The target was a RelE/ParE family toxin of a type II toxin-antitoxin system from Alphaproteobacteria, possibly one domain of the protein. The binder was a nanobody, numbered sequentially along its chain.

Target sequence: MNFAFTPDAQVDLLDIGETIARDNPERAATYIEELLDRTAQIAGQPNLYRQRPEWGGAVRSARFGSYLILFETSDEGVTILRYLHGRRDIGTIMSEEPE

Starting nanobody: QVQLQESGGGLVQPGGSLRLSCAASGSIFIILYSGWYRQTPGNQRELVATIFIWGSIDYADSLKGRFTISRENAENTVYLQMNSLKPEDTAIYYCKYRVFLSSGRGETYWGQGTQVTVSS

This is the structural model for those sequences.
């Protein structure tokens, strides 16, 4: 199985780690490790996760704590699109041009 | 499938400086953190410094101010600048990488170790 991050997903991941590290540096490391482990789990069985056609034709989502992991599937594998806090307006965010 | 190449150790007089480097190569997807540990005979490895993917750095308290960790992301290389070296800094220094491989598996890699000797 193969998976990749979009640039936006990489920035999201860094922002999550930095945010947690402000209050709890040790937890930031373990949290990011858990998040990446979940990402690898998703990439191994991506079709087990909820489709989100309202956010894109191949988009699926998985919950990890307060965050949603947004990804898409293709013949080339799984692409992690974003790591977004569930409080955010995900529909608006996903309608923007990806970077 | 990750290989670590350490360099920069050696013999130096008290008060001197050394710069260690450790380059990682292989099928790496993401480097979560990297850093340096050291070990003296009869003792456990101890943390020297760690730099995390989001940029924060954790130093052993006793070494803060004398040692500086940095990294070059384009070449997957981490550095340790060691200044004002003392005889008690004599140890084998090991780089450590915590990575996620292109296969998605999380793995820890340790360097072979490089000797740093501080003596007059």
């Amino acid at each position: 199985m193969n998976f990749a991050f979009t640039p936006d997903a990489q920035v999201d991941l860094l922002d999550i780690g930095e945010t947690i590290a402000r209050d709890n540096p040790e937890r930031a490391a373990t949290y990011i490790e858990e998040l990446l482990d979940r990402t690898a789990q998703i990439a191994g069985q991506p079709n087990l996760y909820r489709q989100r056609p309202e956010w894109g034709g191949a988009v699926r989502s998985a919950r990890f704590g307060s965050y949603l992991i947004l990804f898409e599937t293709s013949d080339e594998g799984v692409t992690i699109l974003r790591y977004l806090h569930g409080r955010r307006d995900i529909g608006t965010i996903m309608s923007e041009e990806p970077e | 499938q990750v290989q670590l190449q350490e360099s920069g150790g050696g013999l130096v007089q008290p008060g001197g400086s050394l710069r260690l480097s450790c380059a990682a190569s292989g099928s790496i997807f993401i480097i979560l953190y990297s850093g340096w540990y050291r070990q003296t005979p009869g003792n456990q490895r101890e943390l020297v410094a760690t730099i995390f993917i989001w940029g924060s750095i954790d130093y052993a308290d006793s070494l803060k101010g004398r040692f500086t960790i940095s990294r070059e992301n384009a070449e997957n290389t981490v550095y340790l600048q060691m200044n004002s070296l003392k005889p008690e800094d004599t140890a084998i220094y090991y780089c450590k990488y915590r990575v996620f491989l292109s296969s998605g598996r999380g793995e820890t890699y340790w360097g072979q170790g490089t000797q740093v000797t501080v003596s007059s």

The site was a mostly helical surface beside the target's N-terminal loop. It combined nonpolar residues, including F3, F5, L14, I32 and L36, with the acidic E18, E33 and D37. All structures and binding outcomes here were computational predictions, and none was measured.

## Candidate 1

The binder had two mutations: I to Y at position 28 in CDR1, and W to R at position 54 in CDR2. I28 had no stable contact, while W54 lay against target L14, G17, E18, A21, A28, A29 and I32. The predicted effect was strongly negative. No reliable pose emerged. Losing the broad indole ring was a plausible cause, though the mutations were not separated here.

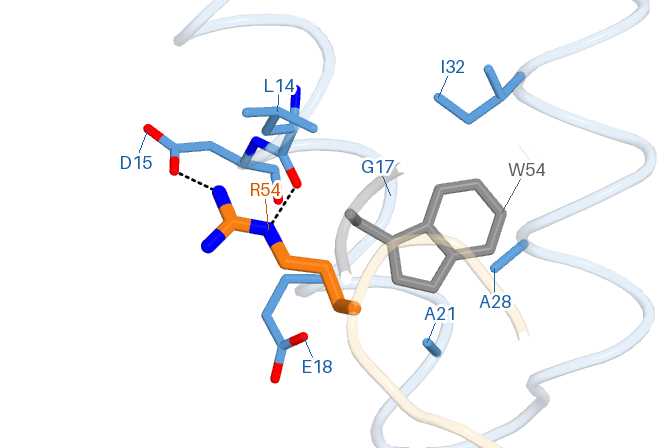
W to R at binder position 54 near target L14, E18 and I32, with the old side chain gray, the new one orange and target residues blue. Each close-up shows one of several predicted models, with close polar atoms joined by dashes; the description keeps to bonds found in a majority of the models.

## Candidate 2

The mutation was L to R at position 32 in CDR1, where leucine touched target I32 and E33. This candidate underperformed badly in silico. Its placement was uncertain. Although arginine could in principle pair with E33, a long, charged side chain probably suited this partly nonpolar spot poorly.

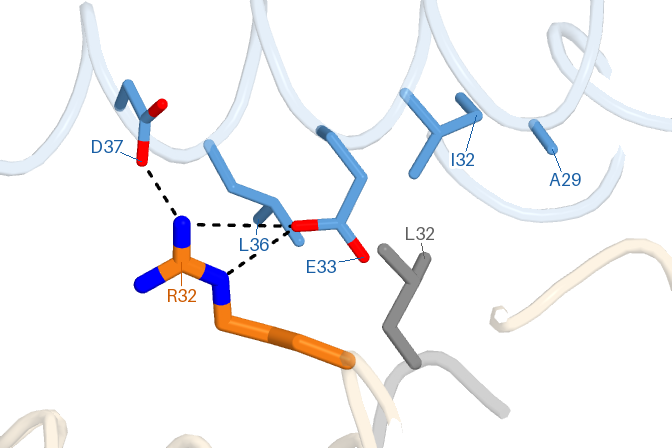
L to R at binder position 32, with target I32, E33 and L36.

## Candidate 3

L to F at position 32 was combined with W to I at position 54. The leucine had contacted target I32 and E33, and the tryptophan had covered the patch around L14 and A28. The pair came out far behind in the prediction. No dependable pose was found. Both replacements were hydrophobic, suggesting that shape mattered at one or both positions.

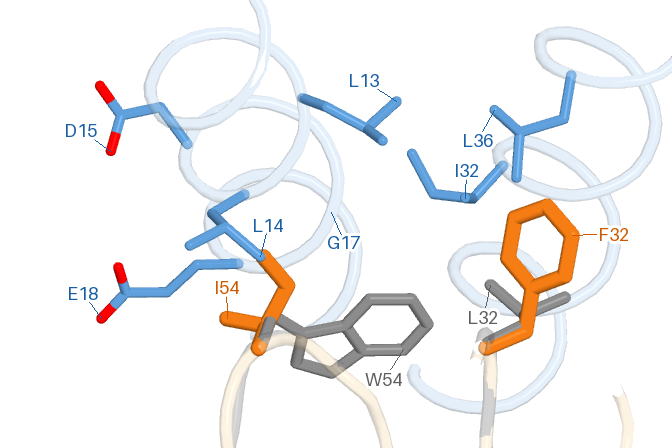
W to I at binder position 54 and L to F at 32, overlaid on the earlier pose near target L14, I32 and L36.

## Candidate 4

W to R at position 54 was made alone, replacing the ring that spanned target L14 through A21 and the neighboring helix. The predicted effect was negative, though less so than in candidate 1. The pose was again unresolved. Arginine probably could not replace a flat ring over small, nonpolar residues, even with target E18 nearby.

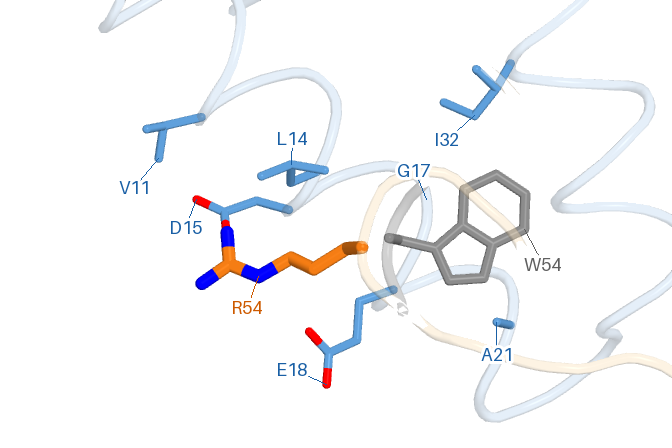
W to R at binder position 54, with target L14, G17, E18 and A21.

## Candidate 5

The mutation was F to W at position 100 in CDR3, where phenylalanine rested on target E33, L36 and D37. It outperformed the start by a wide margin in silico and became the best design so far.

W100 packed against target F3, L36 and A40 and hydrogen-bonded to D37. The larger ring and its NH donor likely suited this nonpolar patch with an acidic edge. The pose also moved: binder F52 reached target P25 and E26, W54 hydrogen-bonded to the L14 backbone, and binder F29 left target F3.

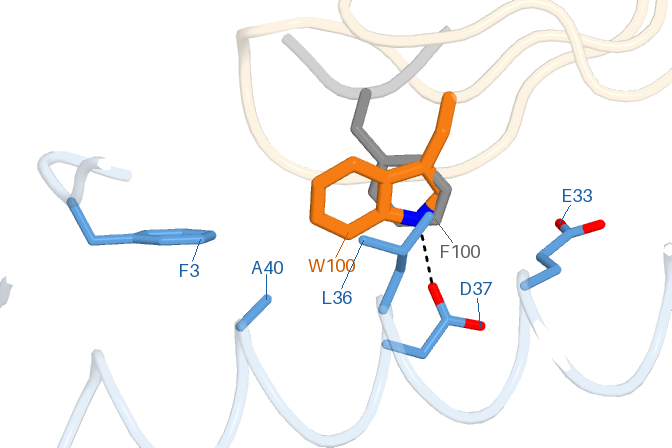
F to W at binder position 100, with target F3, L36, D37 and A40.

## Candidate 6

G to I at position 106 changed a CDR3 glycine that only grazed target E33 and D37. The candidate came out behind the W100 design in the prediction. I106 touched E33, but the binder shifted, trading its contacts with target F5, P25 and I32 for others. The loop may have had little room for a side chain there.

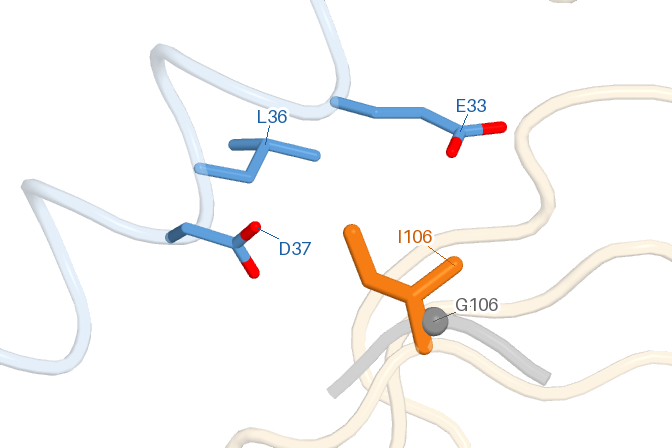
G to I at binder position 106, with target E33, L36 and D37.

## Candidate 7

F to K at position 52 replaced a CDR2 ring lying on target P25 and E26. It underperformed in silico. K52 touched target A29 in a shifted pose that lacked both the W54 hydrogen bond and the salt bridge from binder R98 to target E33. The ring may have helped orient the binder.

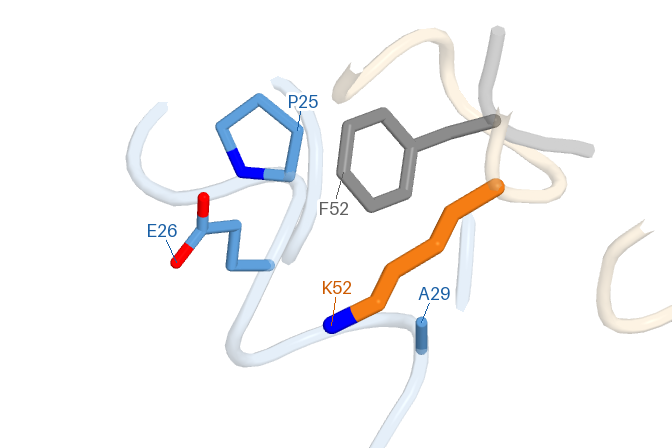
F to K at binder position 52, with target P25, E26 and A29.

## Candidate 8

The mutation was G to N at position 106, at the fringe of target E33 and D37. Its predicted effect was large and negative. The complex had no trustworthy pose. With polar and nonpolar replacements both unfavorable, glycine's small size or backbone freedom probably mattered.

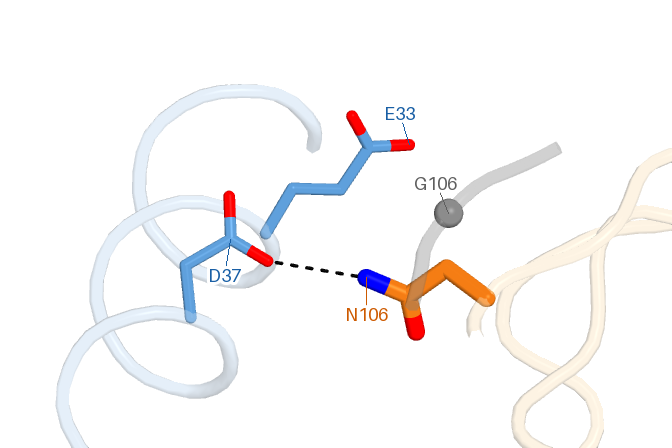
G to N at binder position 106, with target E33 and D37.

## Candidate 9

G to N at position 104 altered another CDR3 glycine, which brushed target A40. The prediction put this candidate far behind. N104 packed on target F3 and hydrogen-bonded to its backbone, but binder W100 lost F3 and its hydrogen bond to D37. The new contacts apparently came at the expense of more valuable ones.

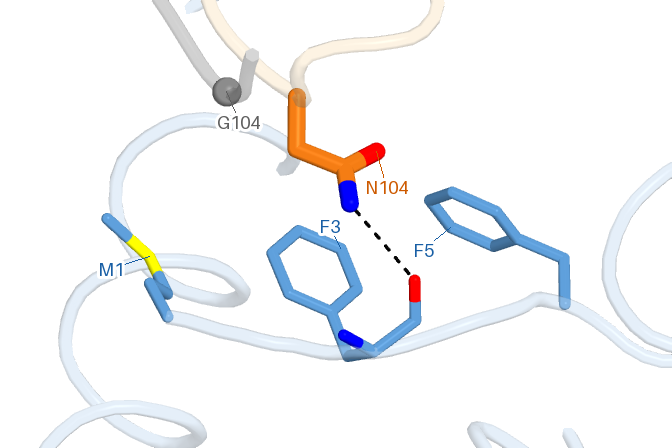
G to N at binder position 104, with target M1, F3 and F5.

## Candidate 10

The mutation was D to S at position 58, a CDR2 residue without lasting target contact. The predicted effect was negative. S58 made no stable contact either, yet binder W100 lost target F3 and the D37 hydrogen bond. The contacts did not explain this indirect effect.

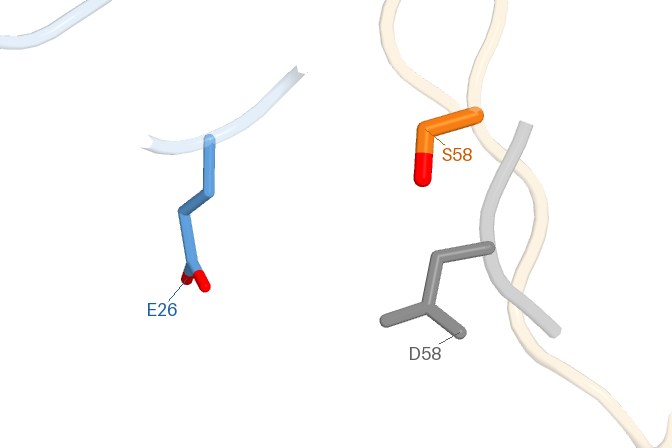
D to S at binder position 58, with target E26.

## Candidate 11

W to L at position 100 accompanied G to F at position 104. W100 had engaged target F3, L36, D37 and A40, while G104 had skimmed A40. The combination underperformed heavily in silico. F104 reached target F3 and F5, but L100 kept only L36 and could not donate a side-chain hydrogen bond. Either mutation could have been costly.

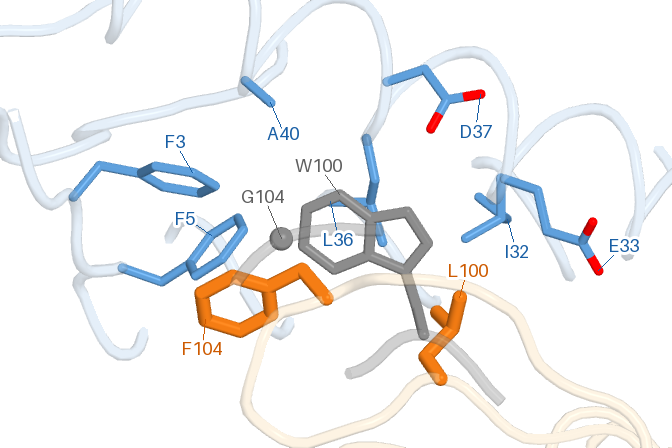
W to L at binder position 100 and G to F at 104, with target F3, F5, L36 and D37.

## Candidate 12

G to Y at position 104 replaced the glycine beside target A40. The predicted effect was sharply negative. Y104 settled on target F3, while binder W100 again lost F3 and its D37 hydrogen bond. As with asparagine, a side chain here seemed to compete with the tryptophan.

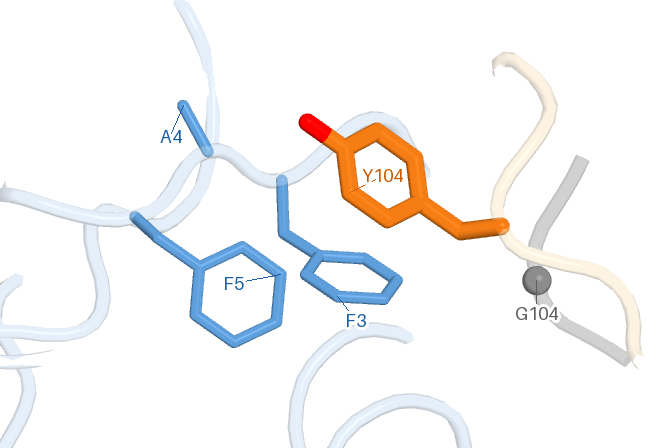
G to Y at binder position 104, with target F3, A4 and F5.

## Candidate 13

F to L at position 52 was paired with S to T at position 102 in CDR3. F52 had touched target P25 and E26, and S102 had only just reached M1. This candidate came out behind in the prediction. L52 contacted E26 and A29, T102 had no stable partner, and the W54 hydrogen bond disappeared. Ring loss was a possible cause, as in candidate 7, but was not isolated.

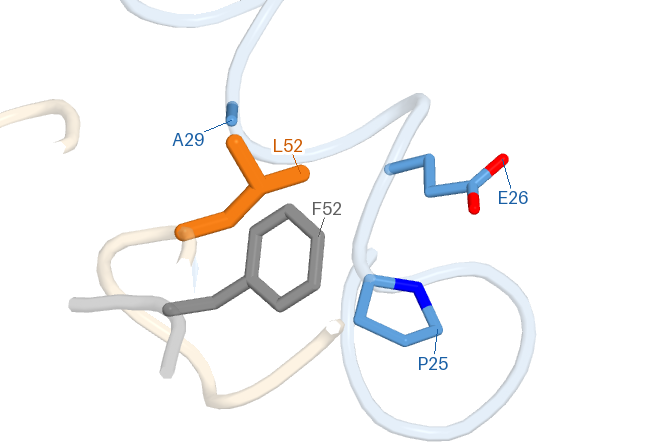
F to L at binder position 52, with target P25, E26 and A29.

## Candidate 14

The mutations were L to I at position 32 and I to L at position 53 in CDR2. Binder L32 had touched target I32 and E33, while I53 had minimal contact with L14. The pair came out ahead in the prediction and became the best design so far, retaining W100.

Binder I32 now contacted target A29 and E33, L53 packed on L14, and F29 gained M1 and F3. The W54 hydrogen bond and F52's contacts with P25 and E26 were lost. Altered branching may have improved the fit at unchanged size, though neither mutation could be credited alone.

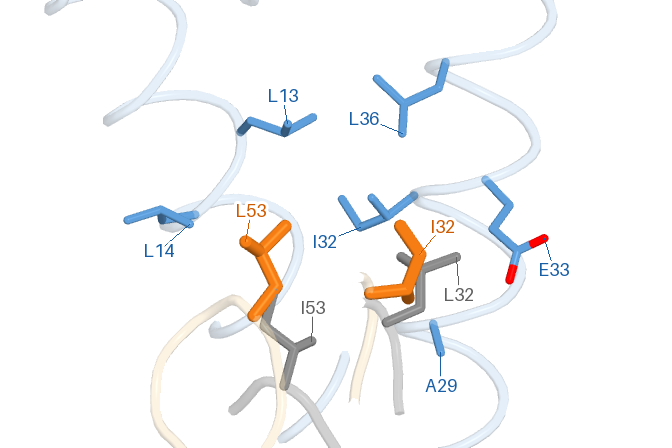
L to I at binder position 32 and I to L at 53, with target L14, A29 and E33.

## Candidate 15

S to T at position 102 was made alone, at the edge of target M1. The predicted effect was essentially neutral, and serine stayed. T102 formed a backbone-to-backbone hydrogen bond with M1, which needed no particular side chain and apparently added little.

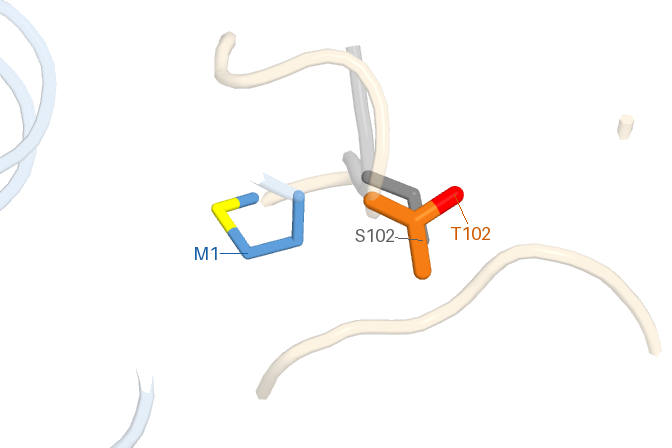
S to T at binder position 102, with target M1.

## Candidate 16

F to P at position 29 replaced a CDR1 ring contacting target M1, F3 and F5. The candidate underperformed in silico. P29 retained only M1, probably because proline was too short to reach the target's aromatic rings.

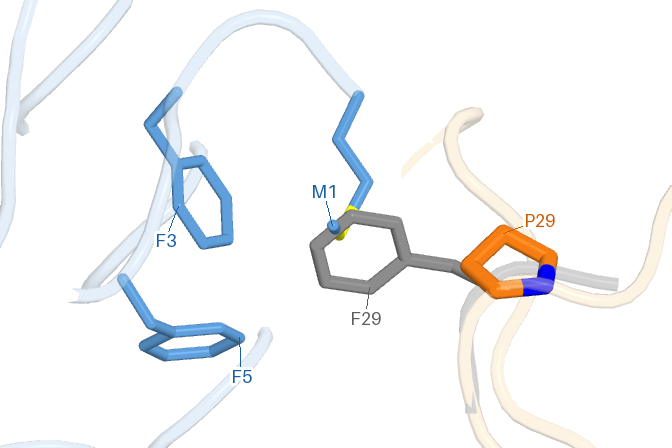
F to P at binder position 29, with target M1, F3 and F5.

## Candidate 17

L to N at position 53 came with W to V at position 54. Both original residues had packed on target L14, with W54 extending across to A29 and I32. The predicted effect was strongly negative. In a displaced pose, N53 hardly reached L14, and V54 covered only G17, A21 and A28. Reduced nonpolar coverage was the likely cause, with each mutation's share unknown.

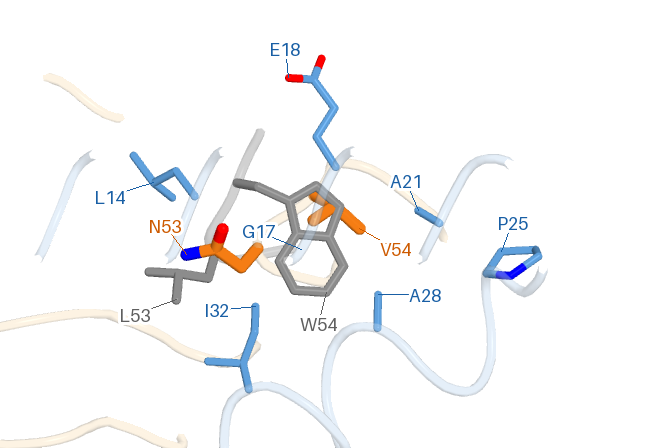
W to V at binder position 54 and L to N at 53, with target L14, G17, A21 and A28.

## The resulting design

Candidate 14 was the best overall, carrying L to I at position 32, I to L at 53 and F to W at 100. It came out far ahead of the start in the prediction, with a confidently modelled interface.

Final nanobody: QVQLQESGGGLVQPGGSLRLSCAASGSIFIIIYSGWYRQTPGNQRELVATIFLWGSIDYADSLKGRFTISRENAENTVYLQMNSLKPEDTAIYYCKYRVWLSSGRGETYWGQGTQVTVSS

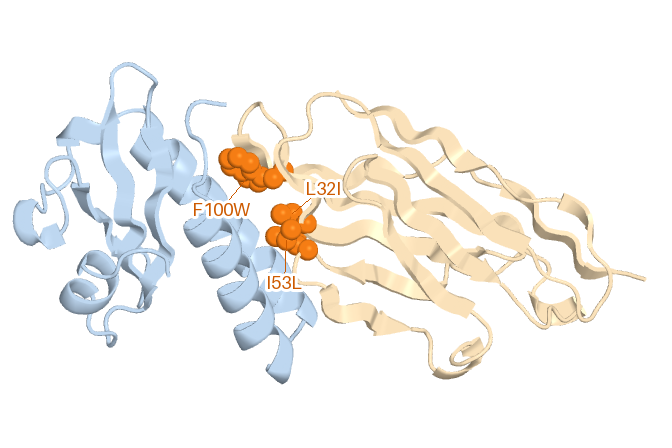
The final complex, with the target pale blue, the binder pale orange and side chains differing from the start as orange spheres.

The predictions favored an interface built on aromatic binder residues. W54 covered the patch around target L14, G17, A21 and A28. W100 spanned target M1, F3, L36 and A40 while hydrogen-bonding to D37, and F29 lay on M1, F3 and F5. Medium-sized aliphatic residues supported them, with binder I32 against target A29 and E33, and L53 against L14. Binder Y33 also touched A29, and R98 formed a salt bridge with E33, though neither was varied.

The predictions also favored keeping binder F52, D58, G104 and G106, despite their limited contacts. They disfavored shrinking the aromatic side chains, placing positive charge at binder positions 32, 52 or 54, and adding CDR3 contacts that cost W100 its own.